Refining a nanobody against a CENP-V/GFA domain-containing protein

A loop tryptophan is the lone aromatic residue in a binding site otherwise rich in charged side chains. The site belongs to the target, a CENP-V/GFA domain-containing protein from sordariomyceta fungi, and the binder is a 114-residue nanobody. All structures and binding effects here come from computation, not from measurement.

Target sequence: MPSTRSEDWKSNPPYARPRDEPFTNTLRGSCHCGQVVYHLSRDRPLASKYCHCTDCQTLHGAPFQWAAIFEKHHVAFDRGVEGLAFYSAADKEPAHGLPCKVSCARCGSRIMDEGRNMVLLFPALVEFEGDEEVKANFAPEMHIFYTRRVVDITDGKPKWAGLNDKSELVGETR

Starting nanobody: QVQLVESGGGLVQVGGSLRLSCVVSGSNFSTNAVGWYRQAPGKRREMVADITRSGGTYYAGSVKGRFTISRDNAKKTSYLQMNNVKPEDTGVYYCRLVLYDDYWGQGTQVTVSS

Numbering runs sequentially along each chain and follows no antibody scheme. At the start, binder Asp50 in CDR2 forms a salt bridge with target Arg42, and binder Arg96 in CDR3 forms another with target Glu71. CDR1 meets target Trp160, Asn164 and Asp165. Each step makes one substitution in the best design so far and is judged against that design.

Problem 1. With Y58R, is the binder predicted to hold the target more firmly?

Solution. No, far less firmly. Binder Tyr58 in CDR2 lies against target Arg42 and hydrogen-bonds to the backbone of target Ser41. The variant cannot be placed reliably, plausibly because it trades that ring for a positive charge beside another arginine. Tyr58 stays.

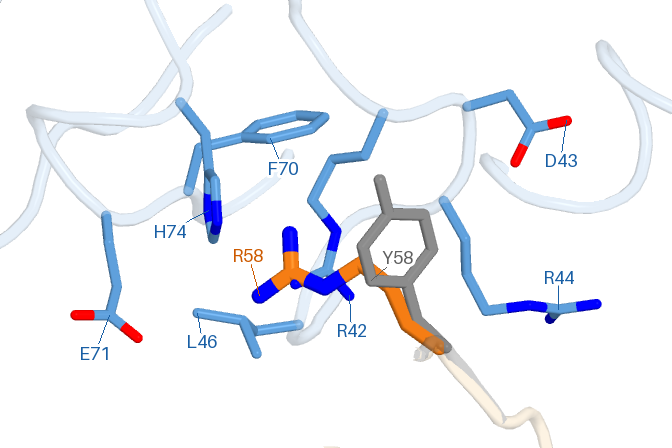
Y58R is laid onto the earlier pose, with the old side chain gray, the new one orange, and target residues including Arg42, Asp43 and Arg44 blue. In every panel, a dashed line is a polar contact in that particular model; some don't hold up in repeat predictions, and the text doesn't count them.

Problem 2. Is the S54N variant expected to bind more tightly than the best design so far?

Solution. No, about as tightly. Serine and asparagine at this CDR2 position both merely graze target Glu141, so the larger amide seems to add nothing. Ser54 is kept.

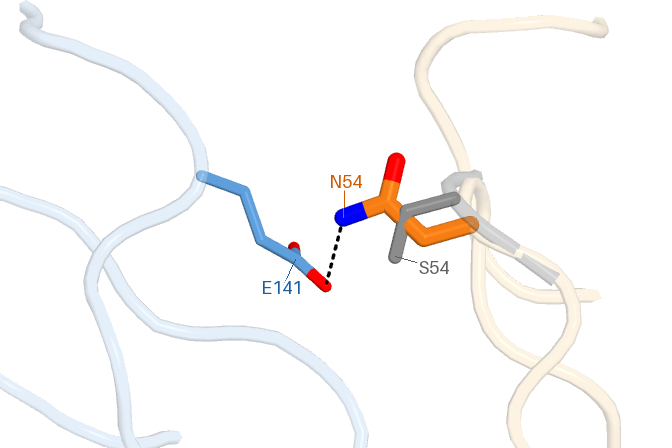
S54N is shown with target Glu141.

Problem 3. Suppose G56D is swapped in. Is that an upgrade for predicted binding?

Solution. No, a downgrade. Binder Gly56 in CDR2 just brushes target Arg44. Aspartate might seem a natural partner for that arginine, yet no dependable binding arrangement emerges. The loop may need glycine's small size or backbone freedom, and Gly56 remains.

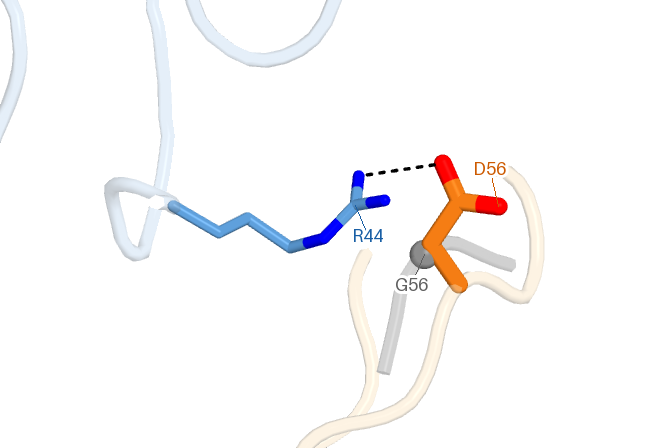
G56D is shown with target Arg44.

Problem 4. Does D50Q compromise modelled recognition of the target?

Solution. Yes, severely, and it is dropped. Glutamine can form hydrogen bonds but lacks the charge with which binder Asp50 pairs with target Arg42. Losing that salt bridge probably explains why the variant has no convincing fit.

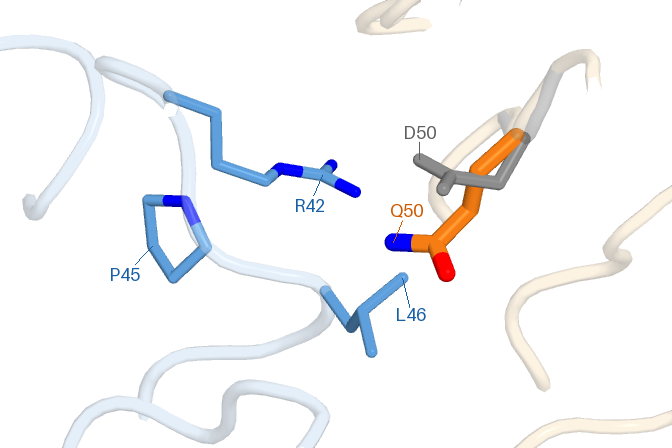
D50Q is laid onto the earlier pose beside target Arg42, Pro45 and Leu46.

Problem 5. Is the computed effect of V98I on affinity positive, negative or null?

Solution. Positive. Both side chains at this CDR3 position rest against target Leu46, and isoleucine offers a little more nonpolar surface. Elsewhere, binder framework Arg44 now meets target Asp20, and binder Arg53 gains a hydrogen bond to the backbone of target Glu141. The benefit may therefore reflect a shift of the whole interface. Ile98 is carried forward.

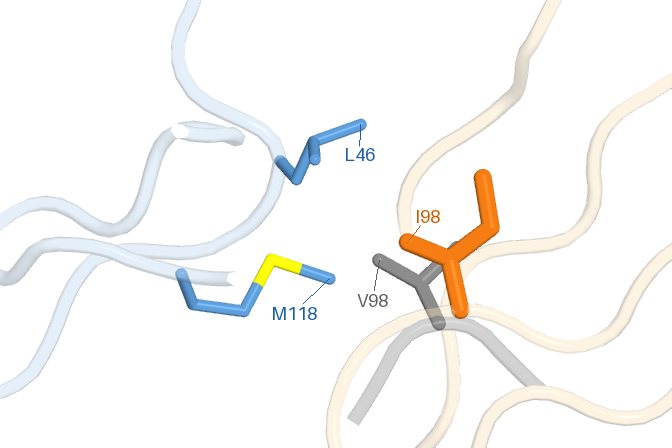
V98I is shown with target Leu46 and Met118.

Problem 6. If L99I is made, does predicted binding suffer?

Solution. Yes, it suffers. Binder Leu99 in CDR3 has no consistent target partner, whereas isoleucine touches target Asp165, an unpromising match for a hydrocarbon. Binder Thr31 and Tyr58 gain hydrogen bonds to target Asn164 and Ser41, but binder Thr52 loses its bond to target Glu141. That loss may outweigh the gains. Leu99 stays.

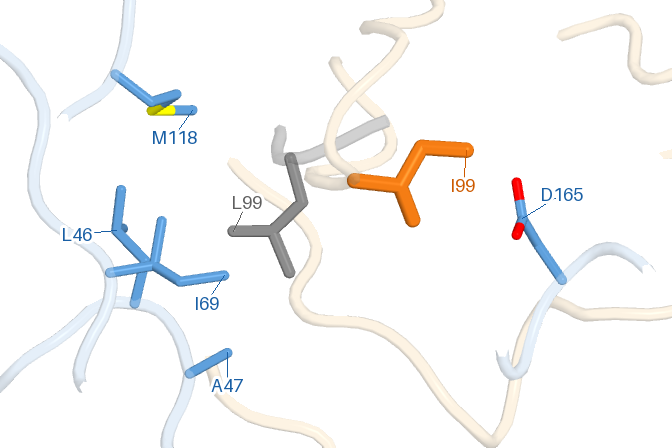
L99I is shown with target residues including Leu46, Met118 and Asp165.

Problem 7. With D50N, is the binder expected to grip the target more firmly?

Solution. No, far less firmly, so binder Asp50 remains. Asparagine nearly matches aspartate in shape but cannot form the salt bridge with target Arg42, and the variant's placement is uncertain. This points to charge as the important property.

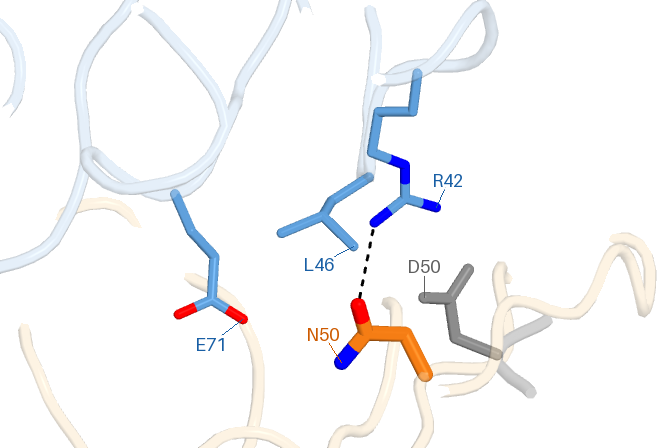
D50N is shown with target Arg42, Leu46 and Glu71.

Problem 8. Is the R96L variant predicted to bind more tightly than the best design so far?

Solution. No, less tightly. Binder Arg96 pairs with Glu71 on a target strand, while the leucine variant yields no trustworthy complex. A shorter, nonpolar side chain presumably leaves that carboxylate without its countercharge. Arg96 is retained.

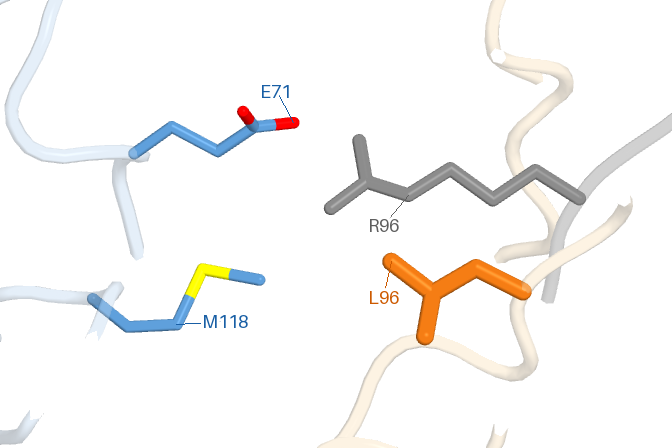
R96L is shown with target Glu71 and Met118.

Problem 9. Suppose Y100F is swapped in. Is that an upgrade for modelled binding?

Solution. No, a downgrade. Binder Tyr100 in CDR3 only skims target Asp165. Without the hydroxyl, the ring settles against target Gly115, Met118 and Leu120, and binder Asn28, Tyr37 and Tyr58 also gain contacts. However, binder Thr52 and Arg53 both lose hydrogen bonds to target Glu141. As in step 6, new packing seems not to repay a weaker hold on that glutamate. Tyr100 stays.

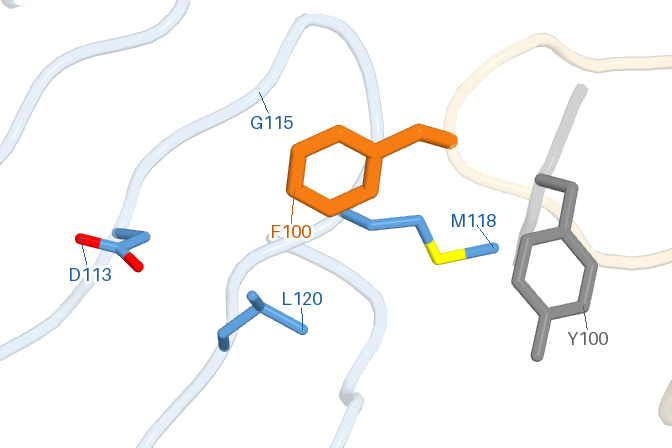
Y100F is shown with target Asp113, Gly115, Met118 and Leu120, with the old binder laid onto the new pose.

Problem 10. Does G56D, now alongside binder Ile98, compromise predicted recognition?

Solution. Yes, severely. The light touch of binder Gly56 on target Arg44 again gives way to an uncertain placement. A setback in both backgrounds supports the idea that this spot accommodates aspartate poorly, and glycine is kept.

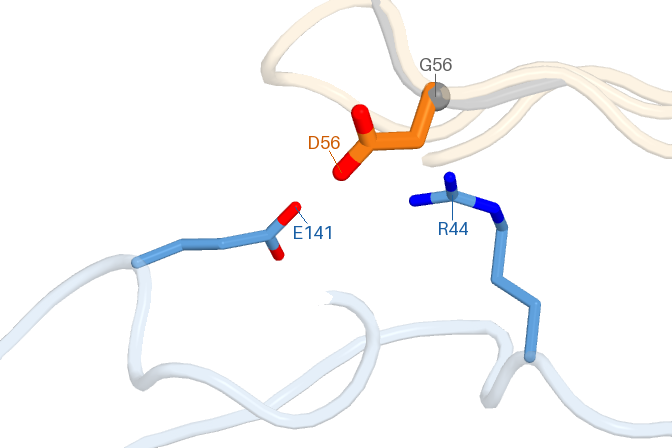
G56D is laid onto the earlier pose beside target Arg44 and Glu141.

Problem 11. Is the expected effect of D102L on affinity positive, negative or null?

Solution. Negative. Binder Asp102 in CDR3 makes glancing contact with target Asn117, and leucine finds no lasting partner. So small a change in contacts does not explain the result. Asp102 remains.

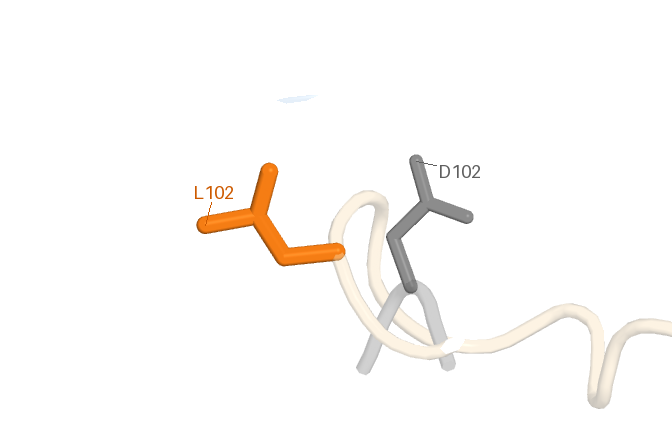
D102L is shown with the old binder laid onto the new pose and no target residue near enough to draw.

Problem 12. If R53G is made, does computed binding suffer?

Solution. No, it improves greatly. Binder Arg53 in CDR2 lies against target Glu141 and Pro158 and hydrogen-bonds to the glutamate's backbone. Glycine keeps only a faint contact with Glu141, while binder Thr31 gains packing against target Asn164. The contacts alone do not account for so large a gain, though the bulky arginine may have hindered seating of the loops. Gly53 is carried forward.

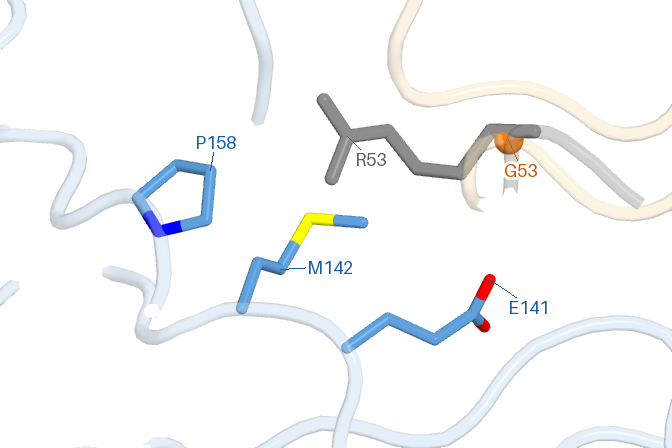
R53G is shown with target Glu141, Met142 and Pro158.

Problem 13. With D50Y, is the binder predicted to hold on more firmly?

Solution. No, far less firmly. A large neutral ring replaces the carboxylate that pairs with target Arg42, and no reliable fit is found. Crowding may contribute, but lost charge is what this substitution shares with D50Q and D50N. Binder Asp50 stays.

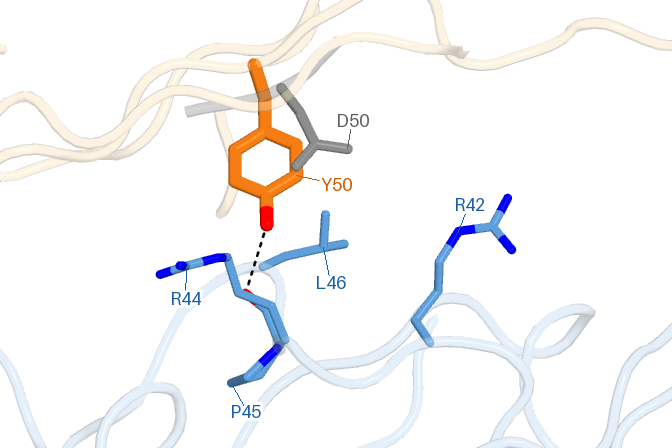
D50Y is shown with target Arg42, Arg44, Pro45 and Leu46.

Problem 14. Is the I98V variant modelled to bind more tightly than the best design so far?

Solution. No, about as tightly. Valine keeps the contact with target Leu46 and adds target Glu71 and Met118. Binder Tyr58, Leu99 and Tyr100 also gain packing against target Arg44, Met118 and Leu163, respectively, without net benefit. Isoleucine's advantage in step 5 thus appears to depend on context, since binder position 53 has changed in between. Ile98 is kept.

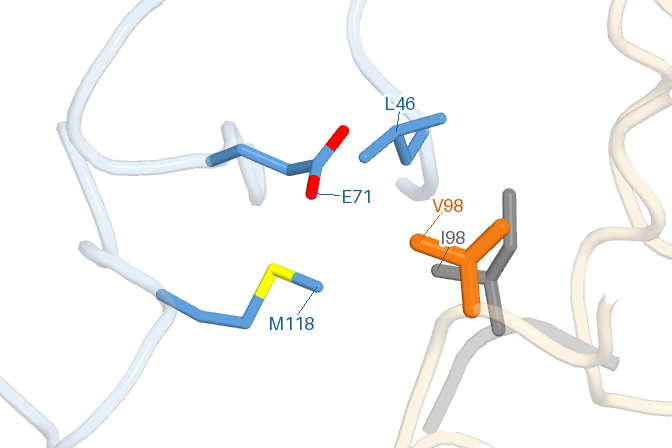
I98V is shown with target Leu46, Glu71 and Met118.

Problem 15. Suppose D50S is swapped in. Is that an upgrade for predicted binding?

Solution. No, a steep downgrade. The salt bridge to target Arg42 is gone, and the variant has no well-defined position on the target. Small, similar-sized and large neutral replacements all fare badly, which strongly suggests a need for negative charge. Binder Asp50 is retained.

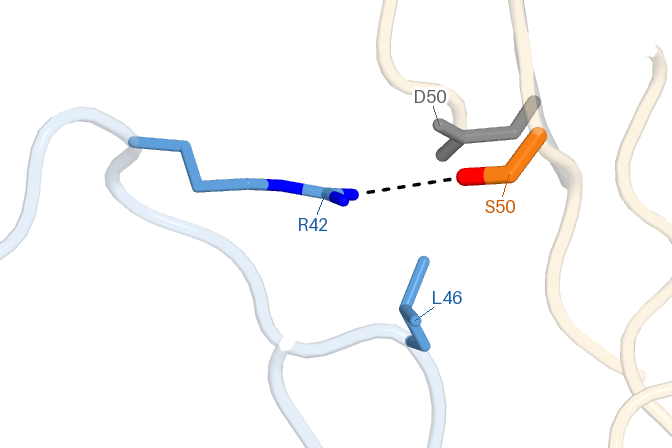
D50S is shown with target Arg42 and Leu46.

Problem 16. Does G53A compromise computed recognition of the target?

Solution. No, recognition is predicted to improve. Where binder Gly53 hardly reaches target Glu141, alanine hydrogen-bonds to it through its own backbone. In CDR1, binder Ser27 gains contact with target Lys166, and binder Asn28 gains hydrogen bonds to target Asn164 and Asp165. A methyl group may steady CDR2 without restoring arginine's bulk. Ala53 is carried forward.

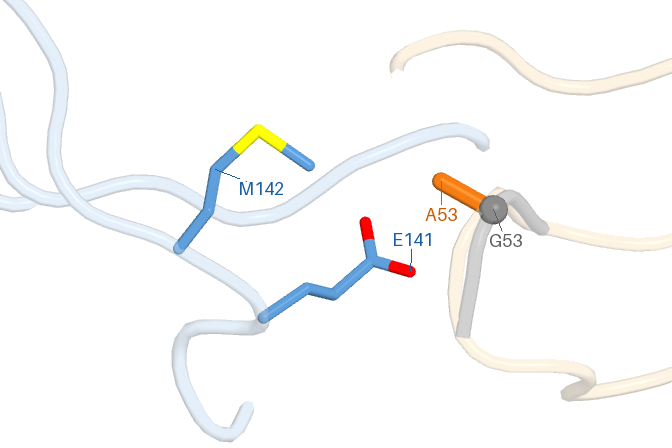
G53A is shown with target Glu141 and Met142.

The best design overall carries V98I and R53A, the latter reached by way of glycine. It is predicted to bind far better than the starting nanobody, and its interface is modelled with confidence.

Final nanobody: QVQLVESGGGLVQVGGSLRLSCVVSGSNFSTNAVGWYRQAPGKRREMVADITASGGTYYAGSVKGRFTISRDNAKKTSYLQMNNVKPEDTGVYYCRLILYDDYWGQGTQVTVSS

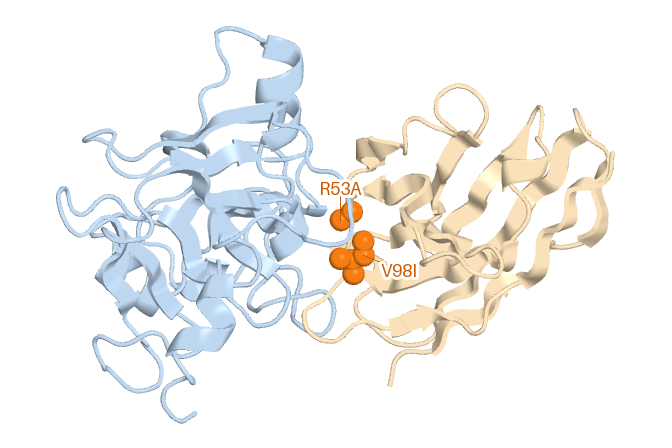
The final complex shows the target in pale blue and the binder in pale orange, with side chains that differ from the start as orange spheres.

The predictions favor a binder that answers this target's charges, with Asp50 facing target Arg42 and Arg96 facing target Glu71. The final model also pairs binder Asp101 with target Arg116, though no step tests this. For packing, they favor binder Tyr58 against target Arg42 and a branched nonpolar residue at position 98 against target Leu46, where isoleucine matches or beats valine.

In CDR2, they favor a small residue at position 53, with alanine the best of those tried, so that binder Thr52, Ala53 and Ser54 can all hydrogen-bond to target Glu141. Small polar residues in CDR1, never varied here, cover target Trp160 and Asn164 through Lys166.

The predictions argue against neutralizing binder Asp50 or Arg96, and against arginine at 53 or 58, aspartate at 56 and leucine at 102. They also disfavor CDR3 substitutions such as L99I and Y100F, which gain packing while hydrogen bonds to target Glu141 are lost.